# Design review: a minibinder against a DUF2383 domain-containing protein

The target was a DUF2383 domain-containing protein from Alphaproteobacteria, possibly a single domain of it.

Target sequence: MADHIDTLKKLHTRVIDSRDGYKRSREEVKDERGFVGFFDRRIAEREQFHTVIHRQLGAEGVEVNESGSTAAAAHRGWLALKDSLTGDDEAVYDEIITGEEQLLKLYDEAIAATAGKPEWSFLGTQRADVEKALAEARSEKQRHAA

Starting design: SEKKELIEELRELIKELKGIPEYKEIVEGVEDVIEAAEEEDDDDDFSFEEYVIMGAALRVLKRLVREKRKKKNQ

Backbone model:
């Protein structure tokens, strides 16, 4: 039984969730000048990350879908909210920070579950990029806390 | 937990808005996300996207309840 499969399927879904989370956060934040490039870079980054994970799972005969955890409900809920968004950039960065911290823990689990499997060594590079995004979000939150 | 506390806070705000036609779509949309998130048995925390949506929902619902109360006081 391949123990890493369930962990990597969960990671694949959570990376998609992070892409979609950055899309939602981009729609809510008001301070577009100082941070617009950050959101676009992270959306593109997470798109690439889940594609690479999907490809390696596929090489191991595992099928995954391209949907996040609650994709249909999340889509409907966001559409219901988007015309009423109030914006609170510090709160949005707190949500990003919380989400990235949880994703880092899941990357740690995935890296441990794939120890000694060179075909999964790319997870380390992806983790480093998530850690960089977390650092940037923390720095940006502090600029808004004044 | 923070997830459980946030869901409880959202549900209290929903109670004040539920049944009012003006807020029907927002209430139903937020309820759907909460219900879907609770069905994820093997996860004690929201996903990244769920945190963003729930946070936005909290801020919107608080504003709508405040506006509703202001109208009643006029």
């Amino acid at each position: 039984m391949a123990d890493h499969i369930d962990t990597l399927k969960k990671l694949h879904t959570r990376v998609i969730d992070s892409r979609d989370g950055y899309k939602r956060s981009r729609e809510e934040v008001k301070d577009e000048r100082g941070f617009v490039g950050f959101f676009d870079r992270r959306i593109a980054e997470r798109e690439q990350f889940h594609t690479v994970i999907h490809r390696q799972l596929g090489a191991e005969g595992v099928e995954v879908n391209e949907s996040g955890s609650t994709a249909a409900a999340a889509h409907r809920g966001w559409l219901a909210l988007k015309d009423s968004l109030t914006g609170d950039d510090e709160a949005v960065y707190d949500e990003i920070i919380t989400g990235e911290e949880q994703l880092l823990k899941l990357y740690d689990e995935a890296i441990a579950a794939t120890a000694g499997k060179p075909e999964w060594s790319f997870l380390g590079t992806q983790r480093a990029d998530v850690e960089k995004a977390l650092a940037e979000a923390r720095s940006e939150k502090q600029r808004h806390a004044a | 937990s923070e997830k459980k506390e946030l869901i409880e806070e959202l549900r209290e705000l929903i109670k004040e808005l539920k049944g009012i036609p003006e807020y029907k779509e927002i209430v139903e949309g937020v309820e759907d996300v909460i219900e879907a998130a609770e069905e994820e048995d093997d996860d004690d925390d929201f996903s990244f996207e769920e945190y963003v949506i729930m946070g936005a929902a909290l801020r919107v619902l608080k504003r709508l309840v405040r506006e509703k109360r202001k109208k009643k006081n006029q």

The 74-residue binder sat mainly on its third helix. Its Phe48 lay among target Ser18, Gly21, Tyr22, Ile96, Gly99 and Glu100, its Ile53 and Ala56 met target Trp78, and its Arg59 paired with target Glu28 and Glu95. Helix 2 and the acidic loop after it added salt bridges.

Structures and shifts in binding alike were computational predictions, and none was checked by experiment. Each variant was built from and compared with the working design, the best at that point.

## Helix 3 and its flanks

With V30T + E50S + V60Y, predicted affinity fell. On helix 3, Ser50 lost the glutamate's hydrogen bond to target Thr70, while Tyr60 stayed against target Leu81 and Ser84 and added a hydrogen bond to the latter. Thr30, on helix 2, made no lasting contact. The shorter reach of serine may have mattered, but no replacement was isolated.

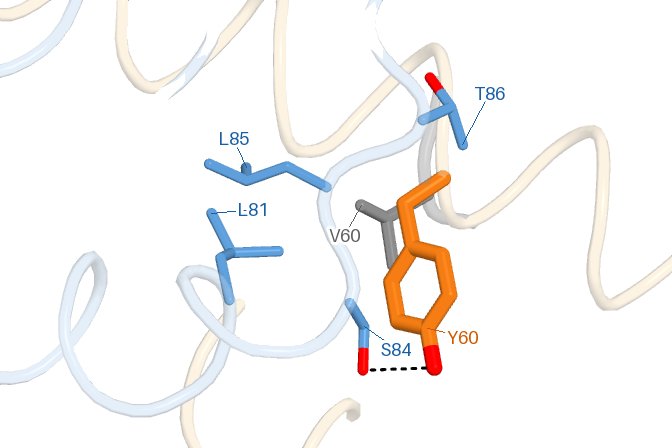
V60Y beside target Leu81, Ser84, Leu85 and Thr86, with the old side chain gray, the new one orange and target residues blue. These views use one predicted model apiece and draw its polar contacts as dashes; the description keeps to bonds found in a majority of the models.

D45N + F48M + E49P lowered predicted affinity sharply. Asn45 in the loop and Met48 on helix 3 kept their predecessors' contacts, but Pro49 gave up the salt bridge to target Arg24. The loop's pairing with target Lys10 and Arg14 also passed from Asp43 to Asp42. Proline, with neither a charge nor a backbone hydrogen-bond donor, was the likeliest cause.

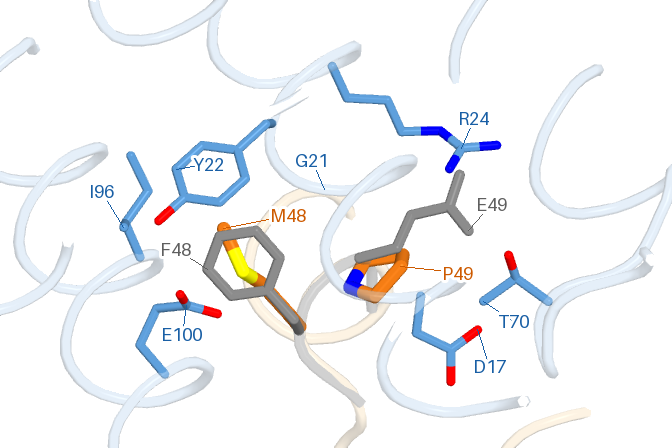
F48M and E49P, with target residues including Asp17, Tyr22, Arg24 and Ile96.

Predicted affinity fell with V33E + D43N + F48A. Ala48 retained only target Ser18 from the ring's broad footprint, and Asn43 lost the salt bridges to target Lys10 and Arg14. On helix 2, Glu33 gained hydrogen bonds to the backbone of target Gly77 and Trp78, apparently too little to offset the lost packing and charge.

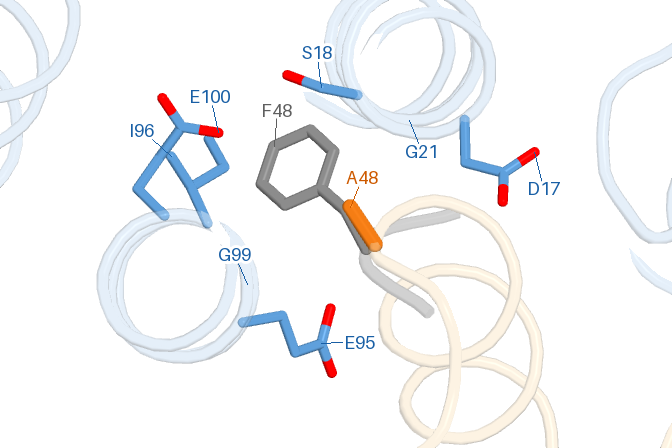
F48A among target residues including Ser18, Gly21, Ile96 and Gly99.

For S47G + F48M, predicted affinity rose, and this became the working design. Gly47 only grazed target Arg14 and Asp17, where serine had rested, and Met48 covered most of the phenylalanine's site. Helix 2 gained contacts with target Ala73, Gly77 and Leu81, although the loop lost some polar links. Glycine's backbone freedom may have let the helices settle differently, but the replacements were not separated.

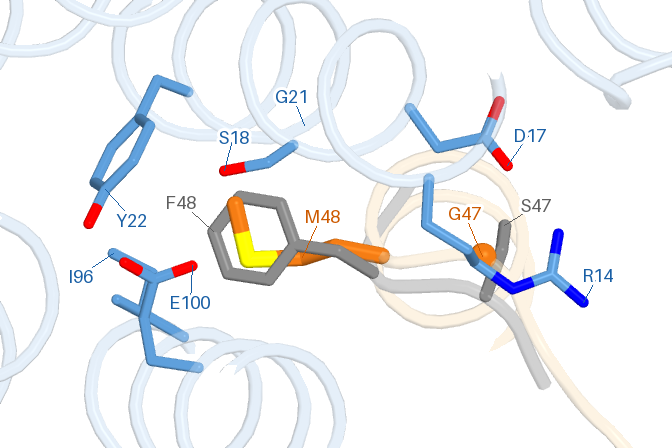
S47G and F48M near target residues including Arg14, Asp17, Tyr22 and Ile96.

## The middle of helix 3 and the Gly21 site

A36V + E50T + V52D brought a steep fall in predicted affinity, and the binder could not be placed reliably. Previously, Ala36 had fitted against target Ala73 and Ala74, Glu50 had brushed target Thr70, and Val52 had leaned on target Arg24. Crowding at 36 or a partly buried charge at 52 was plausible, though no dependable contacts remained to support either.

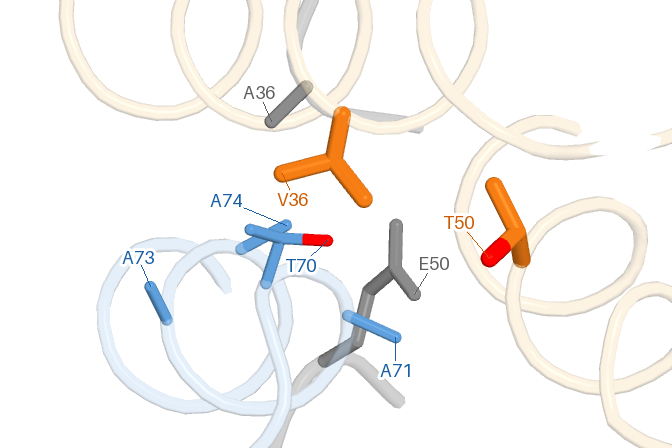
A36V and E50T with target Thr70, Ala71, Ala73 and Ala74.

The variant I26M + V52L + G55R reduced predicted affinity. Met26, on helix 2, still met target Leu81. Leu52 left target Arg24 for Gly21 and Glu95, and Arg55 lay against that glutamate without forming a salt bridge. Helix 2 lost contacts with target Ala73 and Gly77, suggesting that added bulk had shifted the binder.

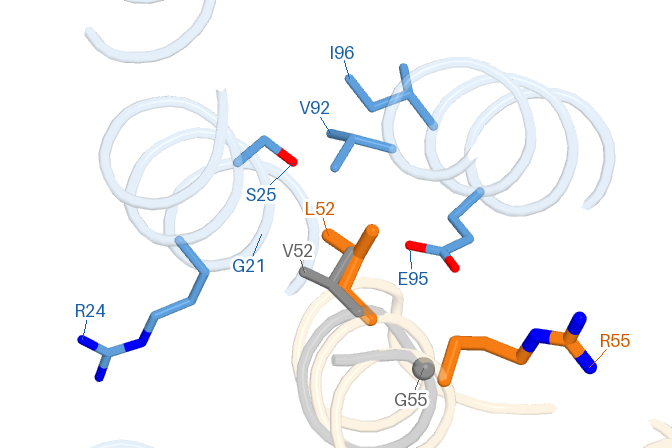
V52L and G55R, with target residues including Gly21, Arg24 and Glu95.

With M48F + G55S, predicted affinity dropped markedly. Phe48 kept the methionine's partners, and Ser55 hydrogen-bonded to target Glu95, which glycine had scarcely reached. Yet helix 2 again lost contacts with target Ala73 and Gly77. Both variants with a side chain at 55 shared that loss, so the fit may have depended on leaving this space open.

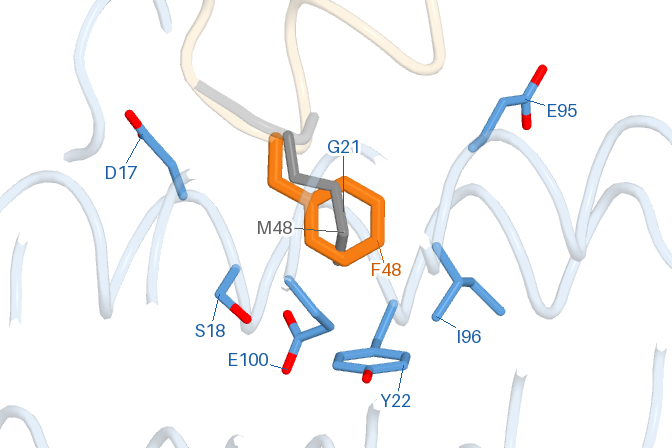
M48F among target residues including Ser18, Tyr22, Glu95 and Ile96.

E40D + M48F left predicted affinity essentially unchanged and was not kept. Loop residue 40 went from a glancing contact with target Ser69 to nothing persistent, while Phe48 met the same target residues as methionine. The two hydrophobic side chains seemed roughly interchangeable, which pointed to G55S as the likelier cause of the preceding fall.

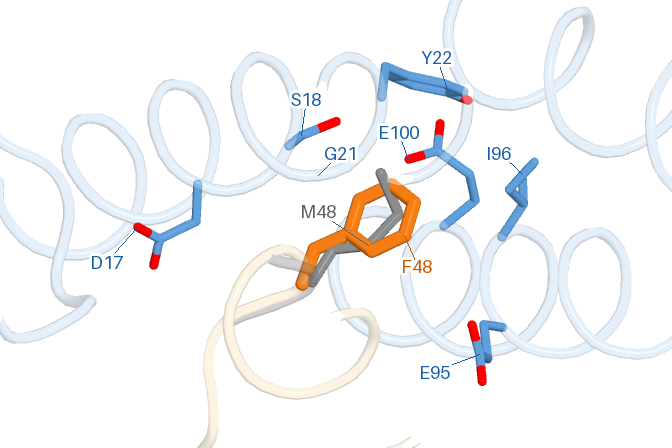
M48F with target residues including Gly21, Tyr22 and Ile96.

## The contacts around Leu81 and Glu95

Predicted affinity fell heavily with V30M + Y51D, and no trustworthy binding mode emerged. Val30 had only skimmed target Leu81, whereas Tyr51 had covered target Glu95 and Thr98. Aspartate would remove that aromatic surface and put a negative charge near the glutamate, though the longer Met30 could also have interfered.

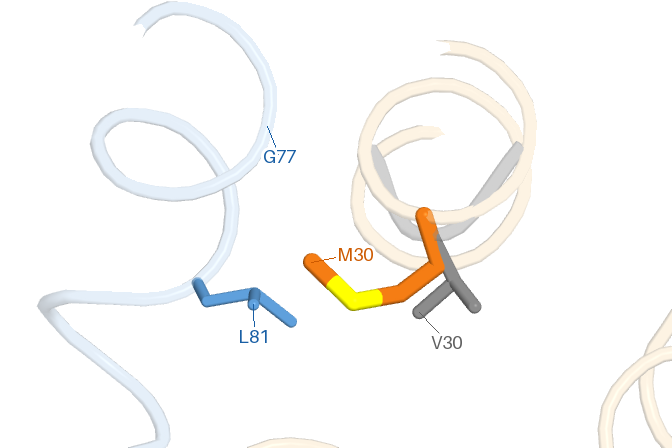
V30M laid onto the earlier design's pose, beside target Gly77 and Leu81.

A56R + R59I + R63I also caused a large fall in predicted affinity and left the binder's position uncertain. Ala56 had nestled against target Trp78, where arginine may not have fitted. Isoleucines could reproduce neither the salt bridges from Arg59 to target Glu28 and Glu95 nor the hydrogen bond from Arg63 to the backbone of target Ser84.

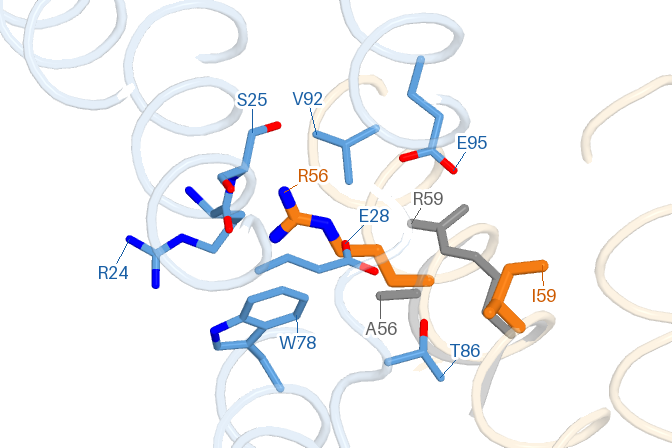
A56R and R59I laid onto the earlier design's pose, with target residues including Glu28, Trp78 and Glu95.

## The loop and the ends of helix 3

F46M + M48F + E50Q raised predicted affinity, and all three replacements joined Gly47 in the working design. In the loop, Met46 brushed target Arg14 as phenylalanine had. Phe48 traded target Tyr22 for Glu95, and Gln50 lightly touched target Thr70 and Ala74. These small shifts did not explain the gain, although shedding a negative charge may have helped near an acidic target.

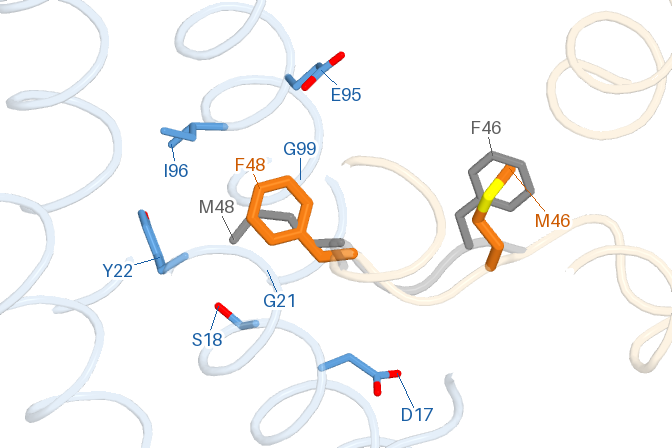
M48F and F46M, with target residues including Ser18, Gly21, Glu95 and Gly99.

Under I26L + D45W + R63H, predicted affinity declined. Leu26 preserved the contact with target Leu81. Trp45 lay against target Arg14 and Gln102 but gave up the salt bridges that Asp45 by then made to target Lys10 and Arg14. His63 stayed on target Thr86 without reaching the Ser84 backbone. The new packing probably did not repay those polar losses.

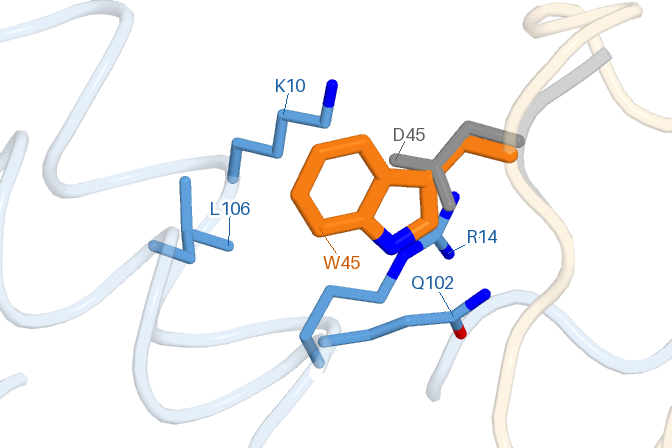
D45W with target Lys10, Arg14, Gln102 and Leu106.

## The Trp78 patch and its surroundings

Y51A + I53V sent predicted affinity far down. Ala51 hardly reached target Glu95 and lost Thr98, while Val53 kept target Trp78 but lost Arg24 and Ala74. Binder Glu49 also parted from target His75. Both replacements removed packing surface from helix 3, and either could have been costly.

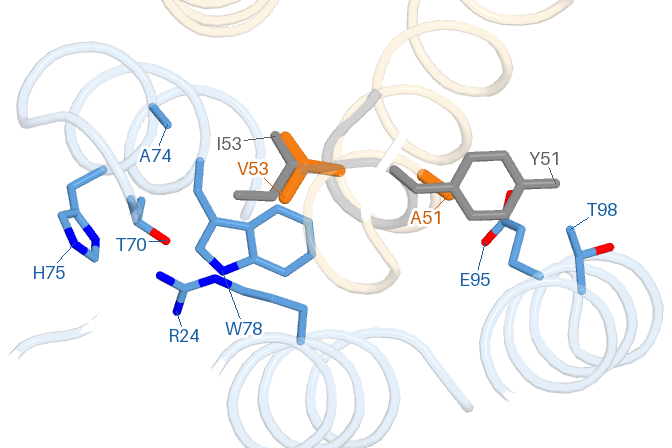
I53V and Y51A, with target residues including Arg24, Ala74, Trp78, Glu95 and Thr98.

With D32E + I53V, predicted affinity again fell steeply. Glu32 held the salt bridge to target Arg76 but left Ala73, and other helix 2 contacts slipped. Val53 once more reached only target Trp78. The repetition suggested that isoleucine's extra carbon mattered, although I53V was never tried alone.

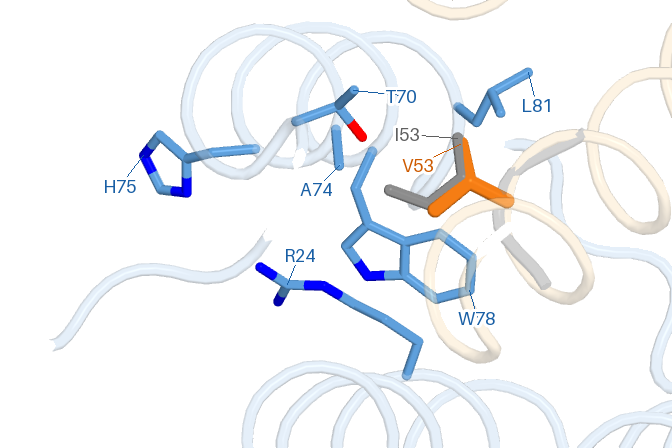
I53V among target residues including Arg24, Ala74 and Trp78.

A large fall in predicted affinity followed M46E + F48A + I53V. Glu46 gained a backbone hydrogen bond with target Gln102, but Ala48 retained only target Gly99, and Val53 only target Trp78. Shrinking both hydrophobic side chains probably left the core of the interface underfilled.

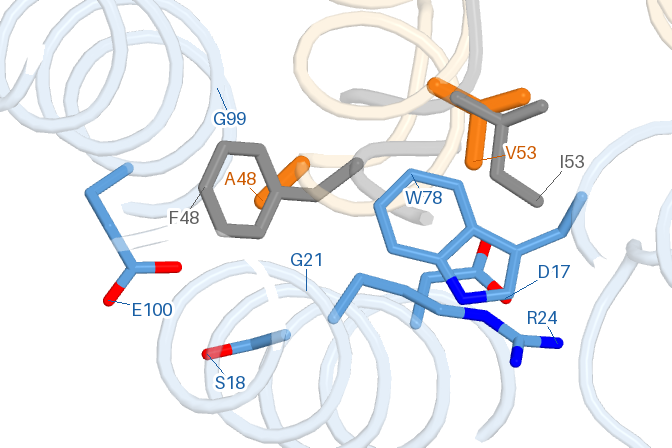
F48A and I53V, with target residues including Gly21, Arg24, Trp78 and Gly99.

E39F + I53S + R59T cut predicted affinity sharply. Phe39, on helix 2, found no stable partner where glutamate had grazed target Ala71. Ser53 exchanged hydrophobic packing for a hydrogen bond to target Arg24, and the short, neutral Thr59 lost the salt bridges to target Glu28 and Glu95. Either helix 3 replacement could have driven the fall.

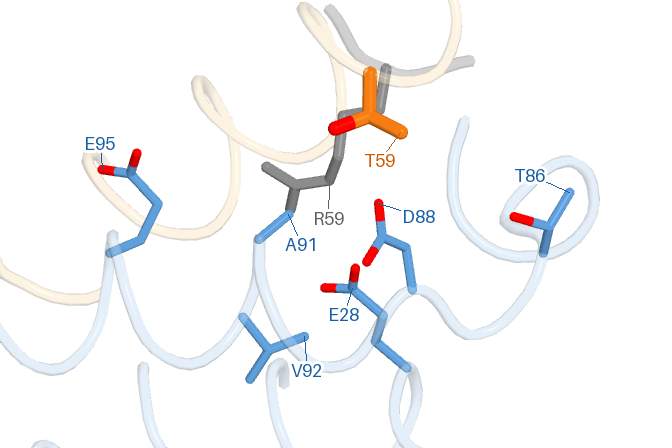
R59T with target residues including Glu28, Asp88, Ala91 and Glu95.

## The whole interface

The best design carried F46M + S47G + E50Q, with Phe48 restored, and its predicted affinity was far above that of the start.

Final design: SEKKELIEELRELIKELKGIPEYKEIVEGVEDVIEAAEEEDDDDDMGFEQYVIMGAALRVLKRLVREKRKKKNQ

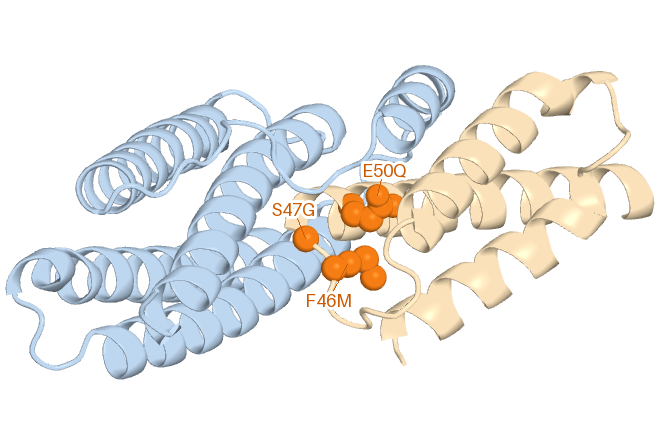
The final complex, with the target pale blue, the binder pale orange and the side chains that differ from the start as orange spheres.

The predictions favored a close-fitting helix 3 with a large hydrophobic residue at 48, phenylalanine or methionine, over target Gly21, Ile96 and Gly99. They also favored tyrosine at 51 against target Glu95 and Thr98, and isoleucine at 53 spanning target Arg24, Ala74 and Trp78. Complementary charges surrounded this core: Asp32 with target Arg76, Asp45 with target Lys10 and Arg14, Glu49 with target Arg24, and Arg59 with target Glu28 and Glu95. Arg63 added a hydrogen bond to the target backbone. Flexible Gly47, Met46 and neutral Gln50 accompanied the gains, though none earned individual credit.

The predictions disfavored variants that trimmed binder positions 48, 51 or 53 to small side chains, enlarged Gly55 or Ala56, placed aspartate at 51 or 52, or removed the charges at 49 or 59. Because replacements always came in combination, these preferences remained inferences, but a new hydrogen bond repeatedly failed to make up for lost packing or lost polar contacts elsewhere.